Mutating a nanobody against ribosomal protein L7Ae

A phenylalanine on a surface loop is the landmark of this site on L7Ae, a ribosomal protein from Lachnospiraceae. Around it lie tyrosines, another phenylalanine, lysines and a glutamate. All structures and changes in binding here are computed, and none has been measured.

The target sequence is: MQNRTISMIGIAAKAGKVVSGEFSTEKAIKEFKAYLVIVAKDASDNTKKKFKNSTDFYKVKYVELFDKDELGRCIGKEFRASIAVTDENLANAILKTID

The starting nanobody is: QVQLQESGGGLVQAGGSLRLSCAASERSFFLNIMGWFRQGPGKEREFAAAISLIDGSTYYADSVKGRFTISRDNDKNTVYLQMNSLKPDDTAVYYCAAARGPYIEDFALESKVKYWGQGTQVTVSS

This is the structural model for those sequences.
Amino acid sequence: MQNRTISMIGIAAKAGKVVSGEFSTEKAIKEFKAYLVIVAKDASDNTKKKFKNSTDFYKVKYVELFDKDELGRCIGKEFRASIAVTDENLANAILKTID
Amino acid sequence: QVQLQESGGGLVQAGGSLRLSCAASERSFFLNIMGWFRQGPGKEREFAAAISLIDGSTYYADSVKGRFTISRDNDKNTVYLQMNSLKPDDTAVYYCAAARGPYIEDFALESKVKYWGQGTQVTVSS
Repeated sequence: MQNRTISMIGIAAKAGKVVSGEFSTEKAIKEFKAYLVIVAKDASDNTKKKFKNSTDFYKVKYVELFDKDELGRCIGKEFRASIAVTDENLANAILKTID
Repeated sequence: QVQLQESGGGLVQAGGSLRLSCAASERSFFLNIMGWFRQGPGKEREFAAAISLIDGSTYYADSVKGRFTISRDNDKNTVYLQMNSLKPDDTAVYYCAAARGPYIEDFALESKVKYWGQGTQVTVSS
């Protein structure tokens, strides 16, 4: 299990460098503010397709990780299908924890 | 760390042509604007040309419009500056530069550039 990944996402959230929810995640992508988008593995196929397409177009890294409950808890919230990390260094640090 | 590697500089006679290349490291994935600045002898560094890596749109300084063409490789990590009809006034160190942002015109401002190459010398003799 990737306890370091969970911890690093939490650090990014406490630093104000995470947005969550479909609208906020997409807005951050389109405004070139997102560097990493994480979508829950149990998110709908439509949600996954939407974010795969937009992250590819806007040059944002895309990963599927955790379920919605875990992803929400990483950032101190309830269920979340998606988050965006809005700091390049924190996004890269999170990516280094992922195999 | 993003690395920008320029190549193609050299000595050329006035009226001649030269093609500069800039390769960005794989860590440059996030960058969507690349381009060129130049610094001539005794002058401040000035914007020359920029291209969007997203849609291929371009933006040129007036001093190079019509003579220089910026382009990109399909694999998205290399940009080129084709310099035609070169004049002695084009003699400069040419710097590759890169940024992330929604507006290509902002690239003309040095403060908006995120990463710089080391520069390559272009000398145009009469």

Numbering runs sequentially along each chain, with no antibody scheme. At the start, the binder's N32, I54, R100 and P102 gather around that phenylalanine, the target's F32. The binder's F29 and F30 lie against the target's K61 and nearby residues, and its K114 pairs with the target's E88. Each round mutates the binder and is compared with the baseline, the best design so far.

The first round is L53W in CDR2, and computed binding goes down sharply. The leucine only grazes the target's K59, and with tryptophan the complex has no reliable placement. A light contact need not mean spare room, and the indole may be too bulky here.

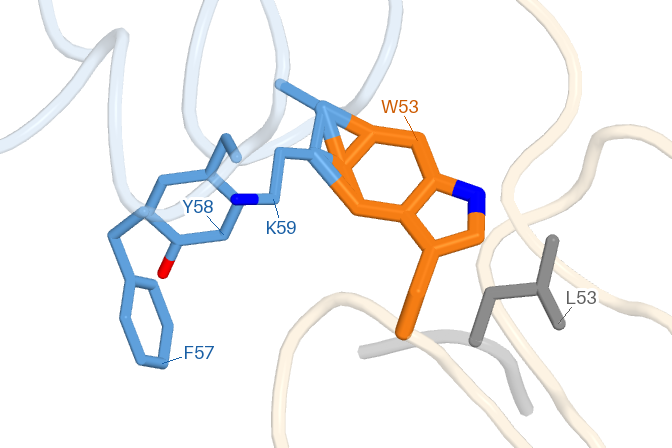
L53W near the target's F57, Y58 and K59, with the old side chain gray, the new one orange and target residues blue. Each close-up shows one of several predicted models, with close polar atoms joined by dashes; the text follows the consensus of the predictions, so the two can differ.

With N32V in CDR1 and K114H in CDR3, computed binding drops steeply. The binder's N32 rests on the target's F32, and K114 forms a salt bridge with the target's E88. Valine branches close to the backbone, while histidine is shorter than lysine and mostly uncharged. No dependable pose remains, and either mutation could be responsible.

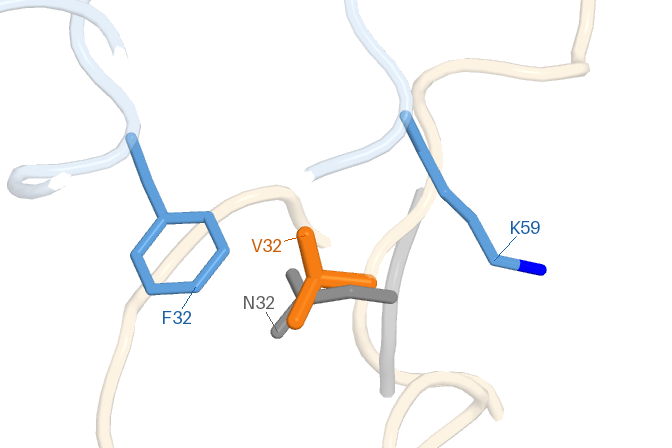
N32V beside the target's F32 and K59.

Pairing F29A in CDR1 with I54Q in CDR2 sends computed binding far down. The phenylalanine covers the target's K59, V60 and K61, and the isoleucine sits against its F32, F57 and K59. The variant docks uncertainly, perhaps because nonpolar surface is lost at both places, though their effects cannot be separated.

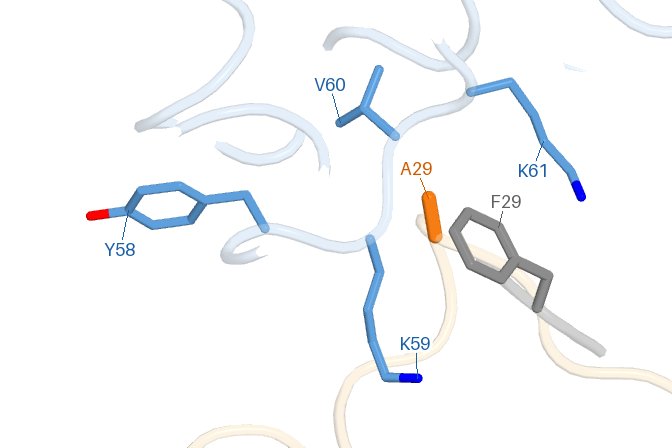
F29A overlaid on the earlier pose, with the target's Y58, K59, V60 and K61.

I54W alone gives a large fall in computed binding. Tryptophan might seem a natural partner for the target's F32 and F57, but the isoleucine's packing gives way to an unresolved pose. Size and shape probably matter here as well as hydrophobicity.

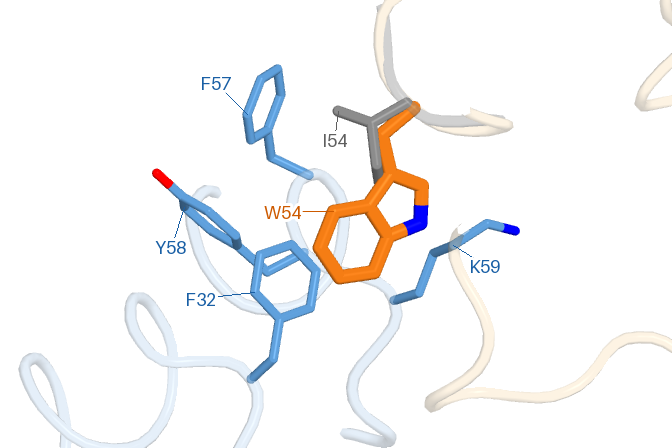
I54W overlaid on the earlier pose, with the target's F32, F57, Y58 and K59.

Next is Y115I in CDR3, and computed binding goes down, though less steeply. The tyrosine merely brushes the target's E88, yet the isoleucine variant cannot be placed with confidence. So faint a contact does not explain the loss; the ring may help support the binder's own loop.

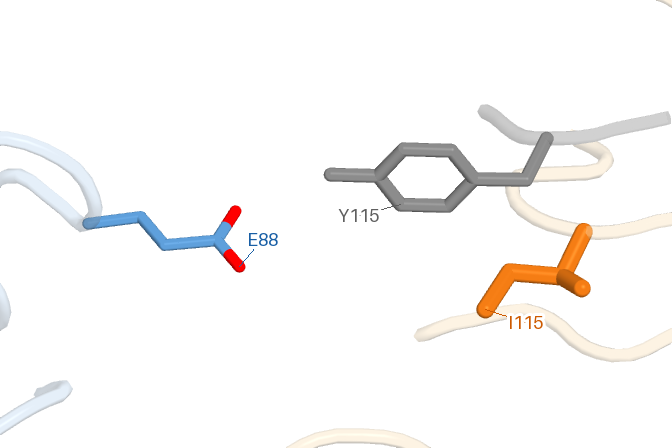
Y115I near the target's E88.

F30T in CDR1 with K114N in CDR3 lowers computed binding greatly. The binder's F30 nestles against the target's Y35, K61 and E88, and K114 offers that same glutamate a positive charge. The small polar replacements have neither ring nor charge, and no clear binding mode emerges. This round cannot say which matters more.

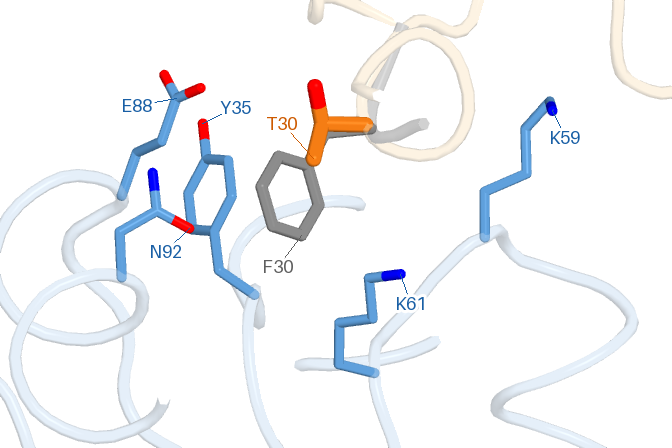
F30T overlaid on the earlier pose, with the target's Y35, K59, K61, E88 and N92.

For K114Y on its own, computed binding is again far down. Tyrosine is long and can donate a hydrogen bond, but cannot form lysine's salt bridge with the target's E88, and the pose becomes uncertain. A need for positive charge would fit this result and the paired histidine and asparagine variants.

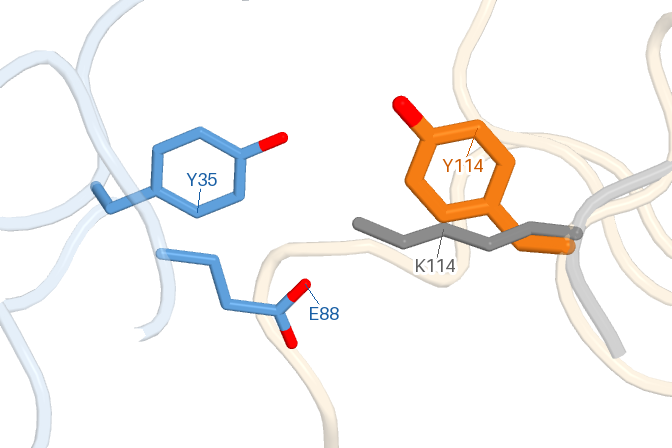
K114Y overlaid on the earlier pose, with the target's Y35 and E88.

L31Q in CDR1 takes computed binding up and joins the baseline. Leucine skims the target's K59, while glutamine lightly touches both K59 and E88, charged neighbors that may suit an amide better. Elsewhere, the binder's R100 gains a hydrogen bond to the backbone of the target's Y58, and the binder's F29 loses its packing on the target's K59, V60 and K61. The benefit may come from this resettling more than from glutamine's own contacts.

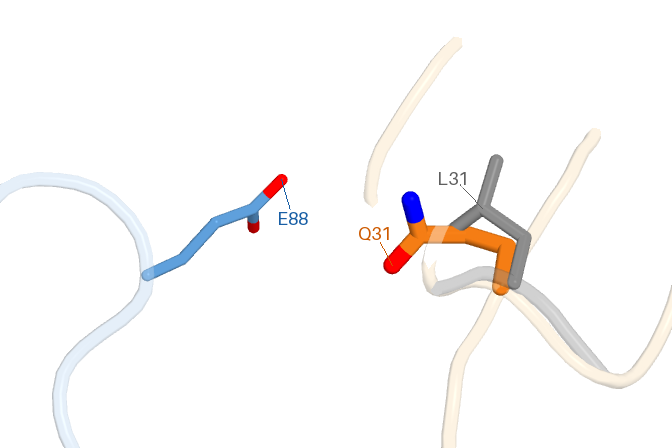
L31Q near the target's E88.

After F29V, computed binding goes down heavily. The baseline's phenylalanine now makes only glancing contact with the target's K59, yet valine leaves the complex without a trustworthy pose. The ring may be shaping CDR1 in a way its target contacts do not reveal.

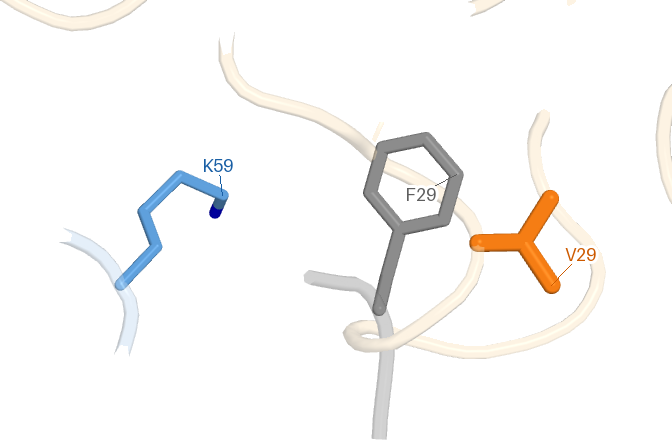
F29V overlaid on the earlier pose, with the target's K59.

G101D in CDR3 brings a steep decline in computed binding. The glycine sits between the binder's R100 and P102, just touching the target's F32, and the aspartate variant has no settled placement. Likely causes are a charge crowded against an aromatic ring or the loss of a backbone bend that glycine makes easily.

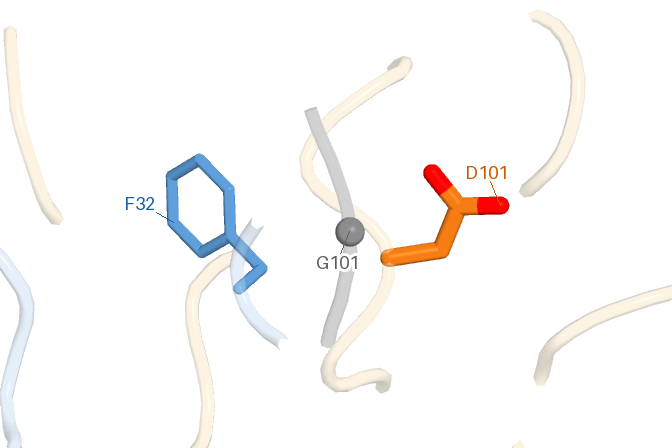
G101D overlaid on the earlier pose, with the target's F32.

With F29Y, computed binding goes up, and the baseline now carries it alongside L31Q. Where phenylalanine hardly reaches the target's K59, tyrosine packs on K59 and K61 and makes a backbone hydrogen bond to K59. The binder's F30 also picks up packing on K61. Aromatic rings lie well along the hydrocarbon stems of lysines, and the added hydroxyl may help seat this one at a polar surface.

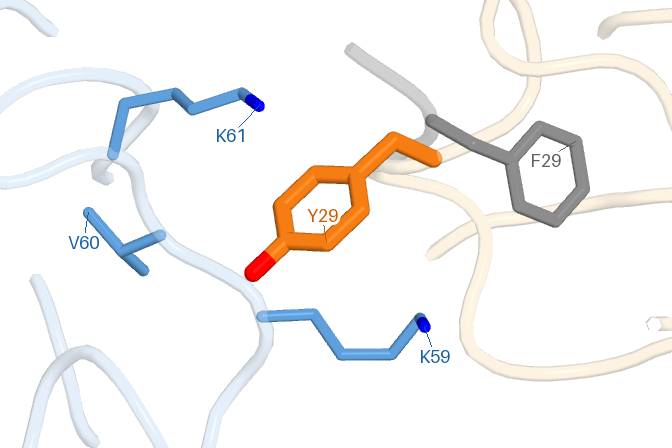
F29Y with the target's K59, V60 and K61.

Under F30I, computed binding falls a long way. Isoleucine is still hydrophobic, but the phenylalanine's fit against the target's Y35, K61 and E88 is replaced by a doubtful pose. The patch seems to want a broad, flat ring, which the earlier threonine also lacks.

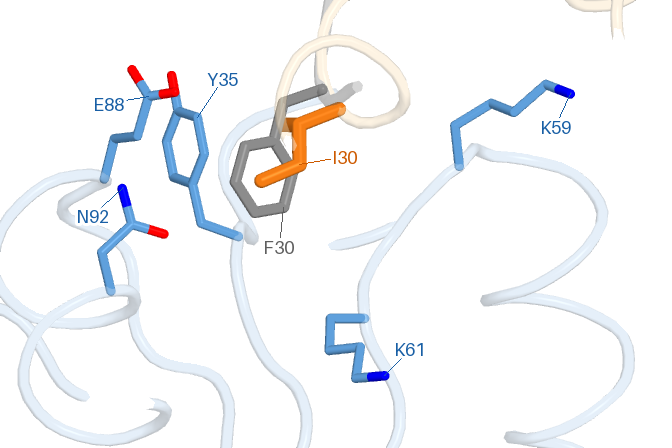
F30I with the target's Y35, K59, K61, E88 and N92.

G101D comes up again on the updated baseline, and computed binding goes far down once more. Glycine's slight touch on the target's F32 again gives way to an undefined pose, so tyrosine at binder position 29 does not rescue aspartate here.

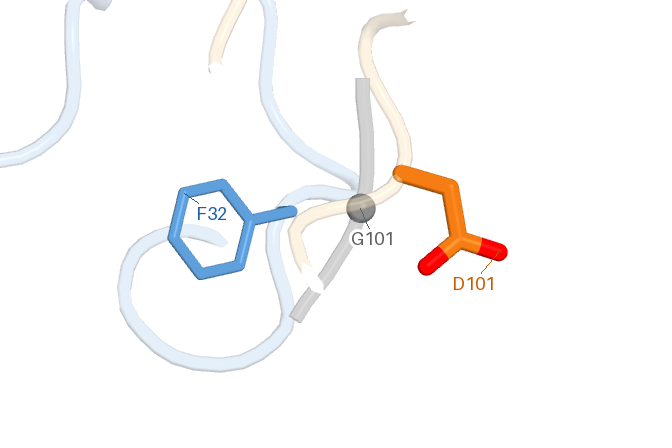
G101D laid over the earlier pose, beside the target's F32.

R100V in CDR3 cuts computed binding severely. The arginine hydrogen bonds to the backbone of the target's F32, A34, Y58 and K59 while packing on F32 and Y35. Its long stem and donor-rich tip are well suited to reaching backbone carbonyls. Valine has neither the reach nor the donors, which probably explains why no convincing pose is found.

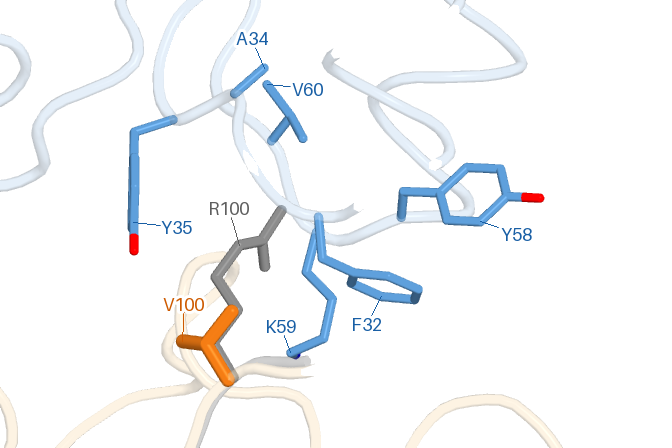
R100V overlaid on the earlier pose, with the target's F32, A34, Y35, Y58, K59 and V60.

Together, R27N in CDR1 and A99K in CDR3 move computed binding up, and both enter the baseline. The arginine only brushes the target's E88, and the asparagine has no lasting target contact. Neither does alanine or lysine at position 99. The contacts leave this gain unexplained, and neither mutation can claim it alone.

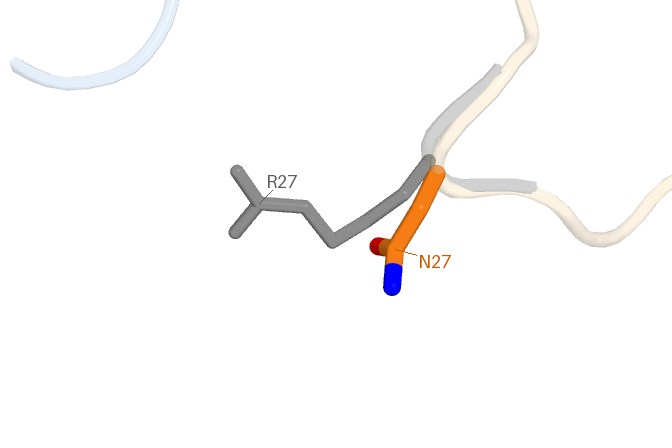
R27N, with no target residue close enough to be drawn.

Y29N sends computed binding sharply down. Tyrosine's packing on the target's K59 and K61 and its backbone hydrogen bond shrink to a faint touch on K59, and the binder's E26 loses a salt bridge with the target's K61. New hydrogen bonds form from the binder's S28 to the target's N92 and from the binder's Q31 to the target's E88, but they apparently cannot make up the loss.

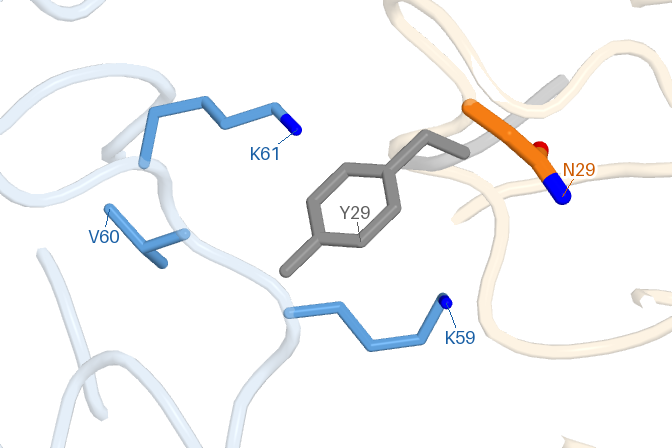
Y29N with the target's K59, V60 and K61.

With Y29D, too, computed binding goes down by a wide margin. A negative charge looks attractive beside the target's K59 and K61, but tyrosine's packing and hydrogen bond are traded for a pose too uncertain to read. Taken with valine and asparagine, this suggests that the position needs a ring more than a polar partner for the lysines.

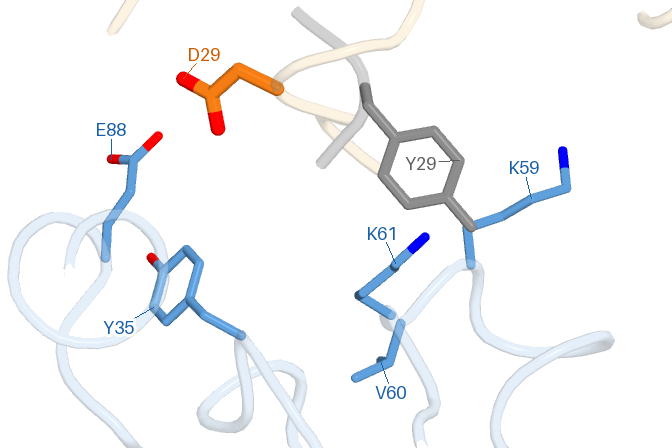
Y29D with the target's Y35, K59, V60, K61 and E88.

The best design overall carries R27N, F29Y, L31Q and A99K. Its computed binding is far above that of the start, and its interface is predicted with confidence.

Its sequence is: QVQLQESGGGLVQAGGSLRLSCAASENSYFQNIMGWFRQGPGKEREFAAAISLIDGSTYYADSVKGRFTISRDNDKNTVYLQMNSLKPDDTAVYYCAAKRGPYIEDFALESKVKYWGQGTQVTVSS

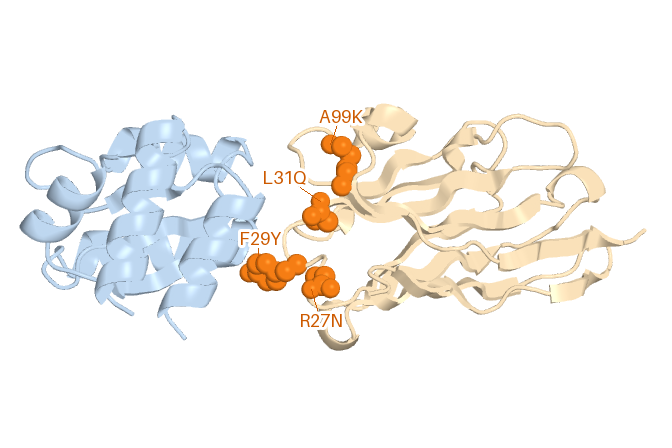
The whole final complex, with the target pale blue, the binder pale orange and side chains that differ from the start as orange spheres.

For this target, the predictions favor an arginine at binder position 100, reaching the backbone of the target's F32, A34, Y58 and K59. They favor compact neighbors around the target's F32: the binder's N32, P102 and G101, plus I54, which in the final design also packs on the target's F57 and Y58. In CDR1 they favor aromatic rings, with tyrosine at 29 along the target's K59 and K61, and phenylalanine at 30 against its Y35, K61 and E88. Salt bridges complete the modelled interface, from the binder's K114 to the target's E88 and from the binder's E26 to the target's K61. Glutamine is preferred over leucine at binder position 31, while N27 and K99 are supported only as a pair.

On the binder, the predictions argue against tryptophan at 53 or 54, aspartate at 101, isoleucine at 115, and giving up the rings at 29 and 30, the arginine at 100 or the charge at 114. Even a residue that hardly meets the target can be costly to replace.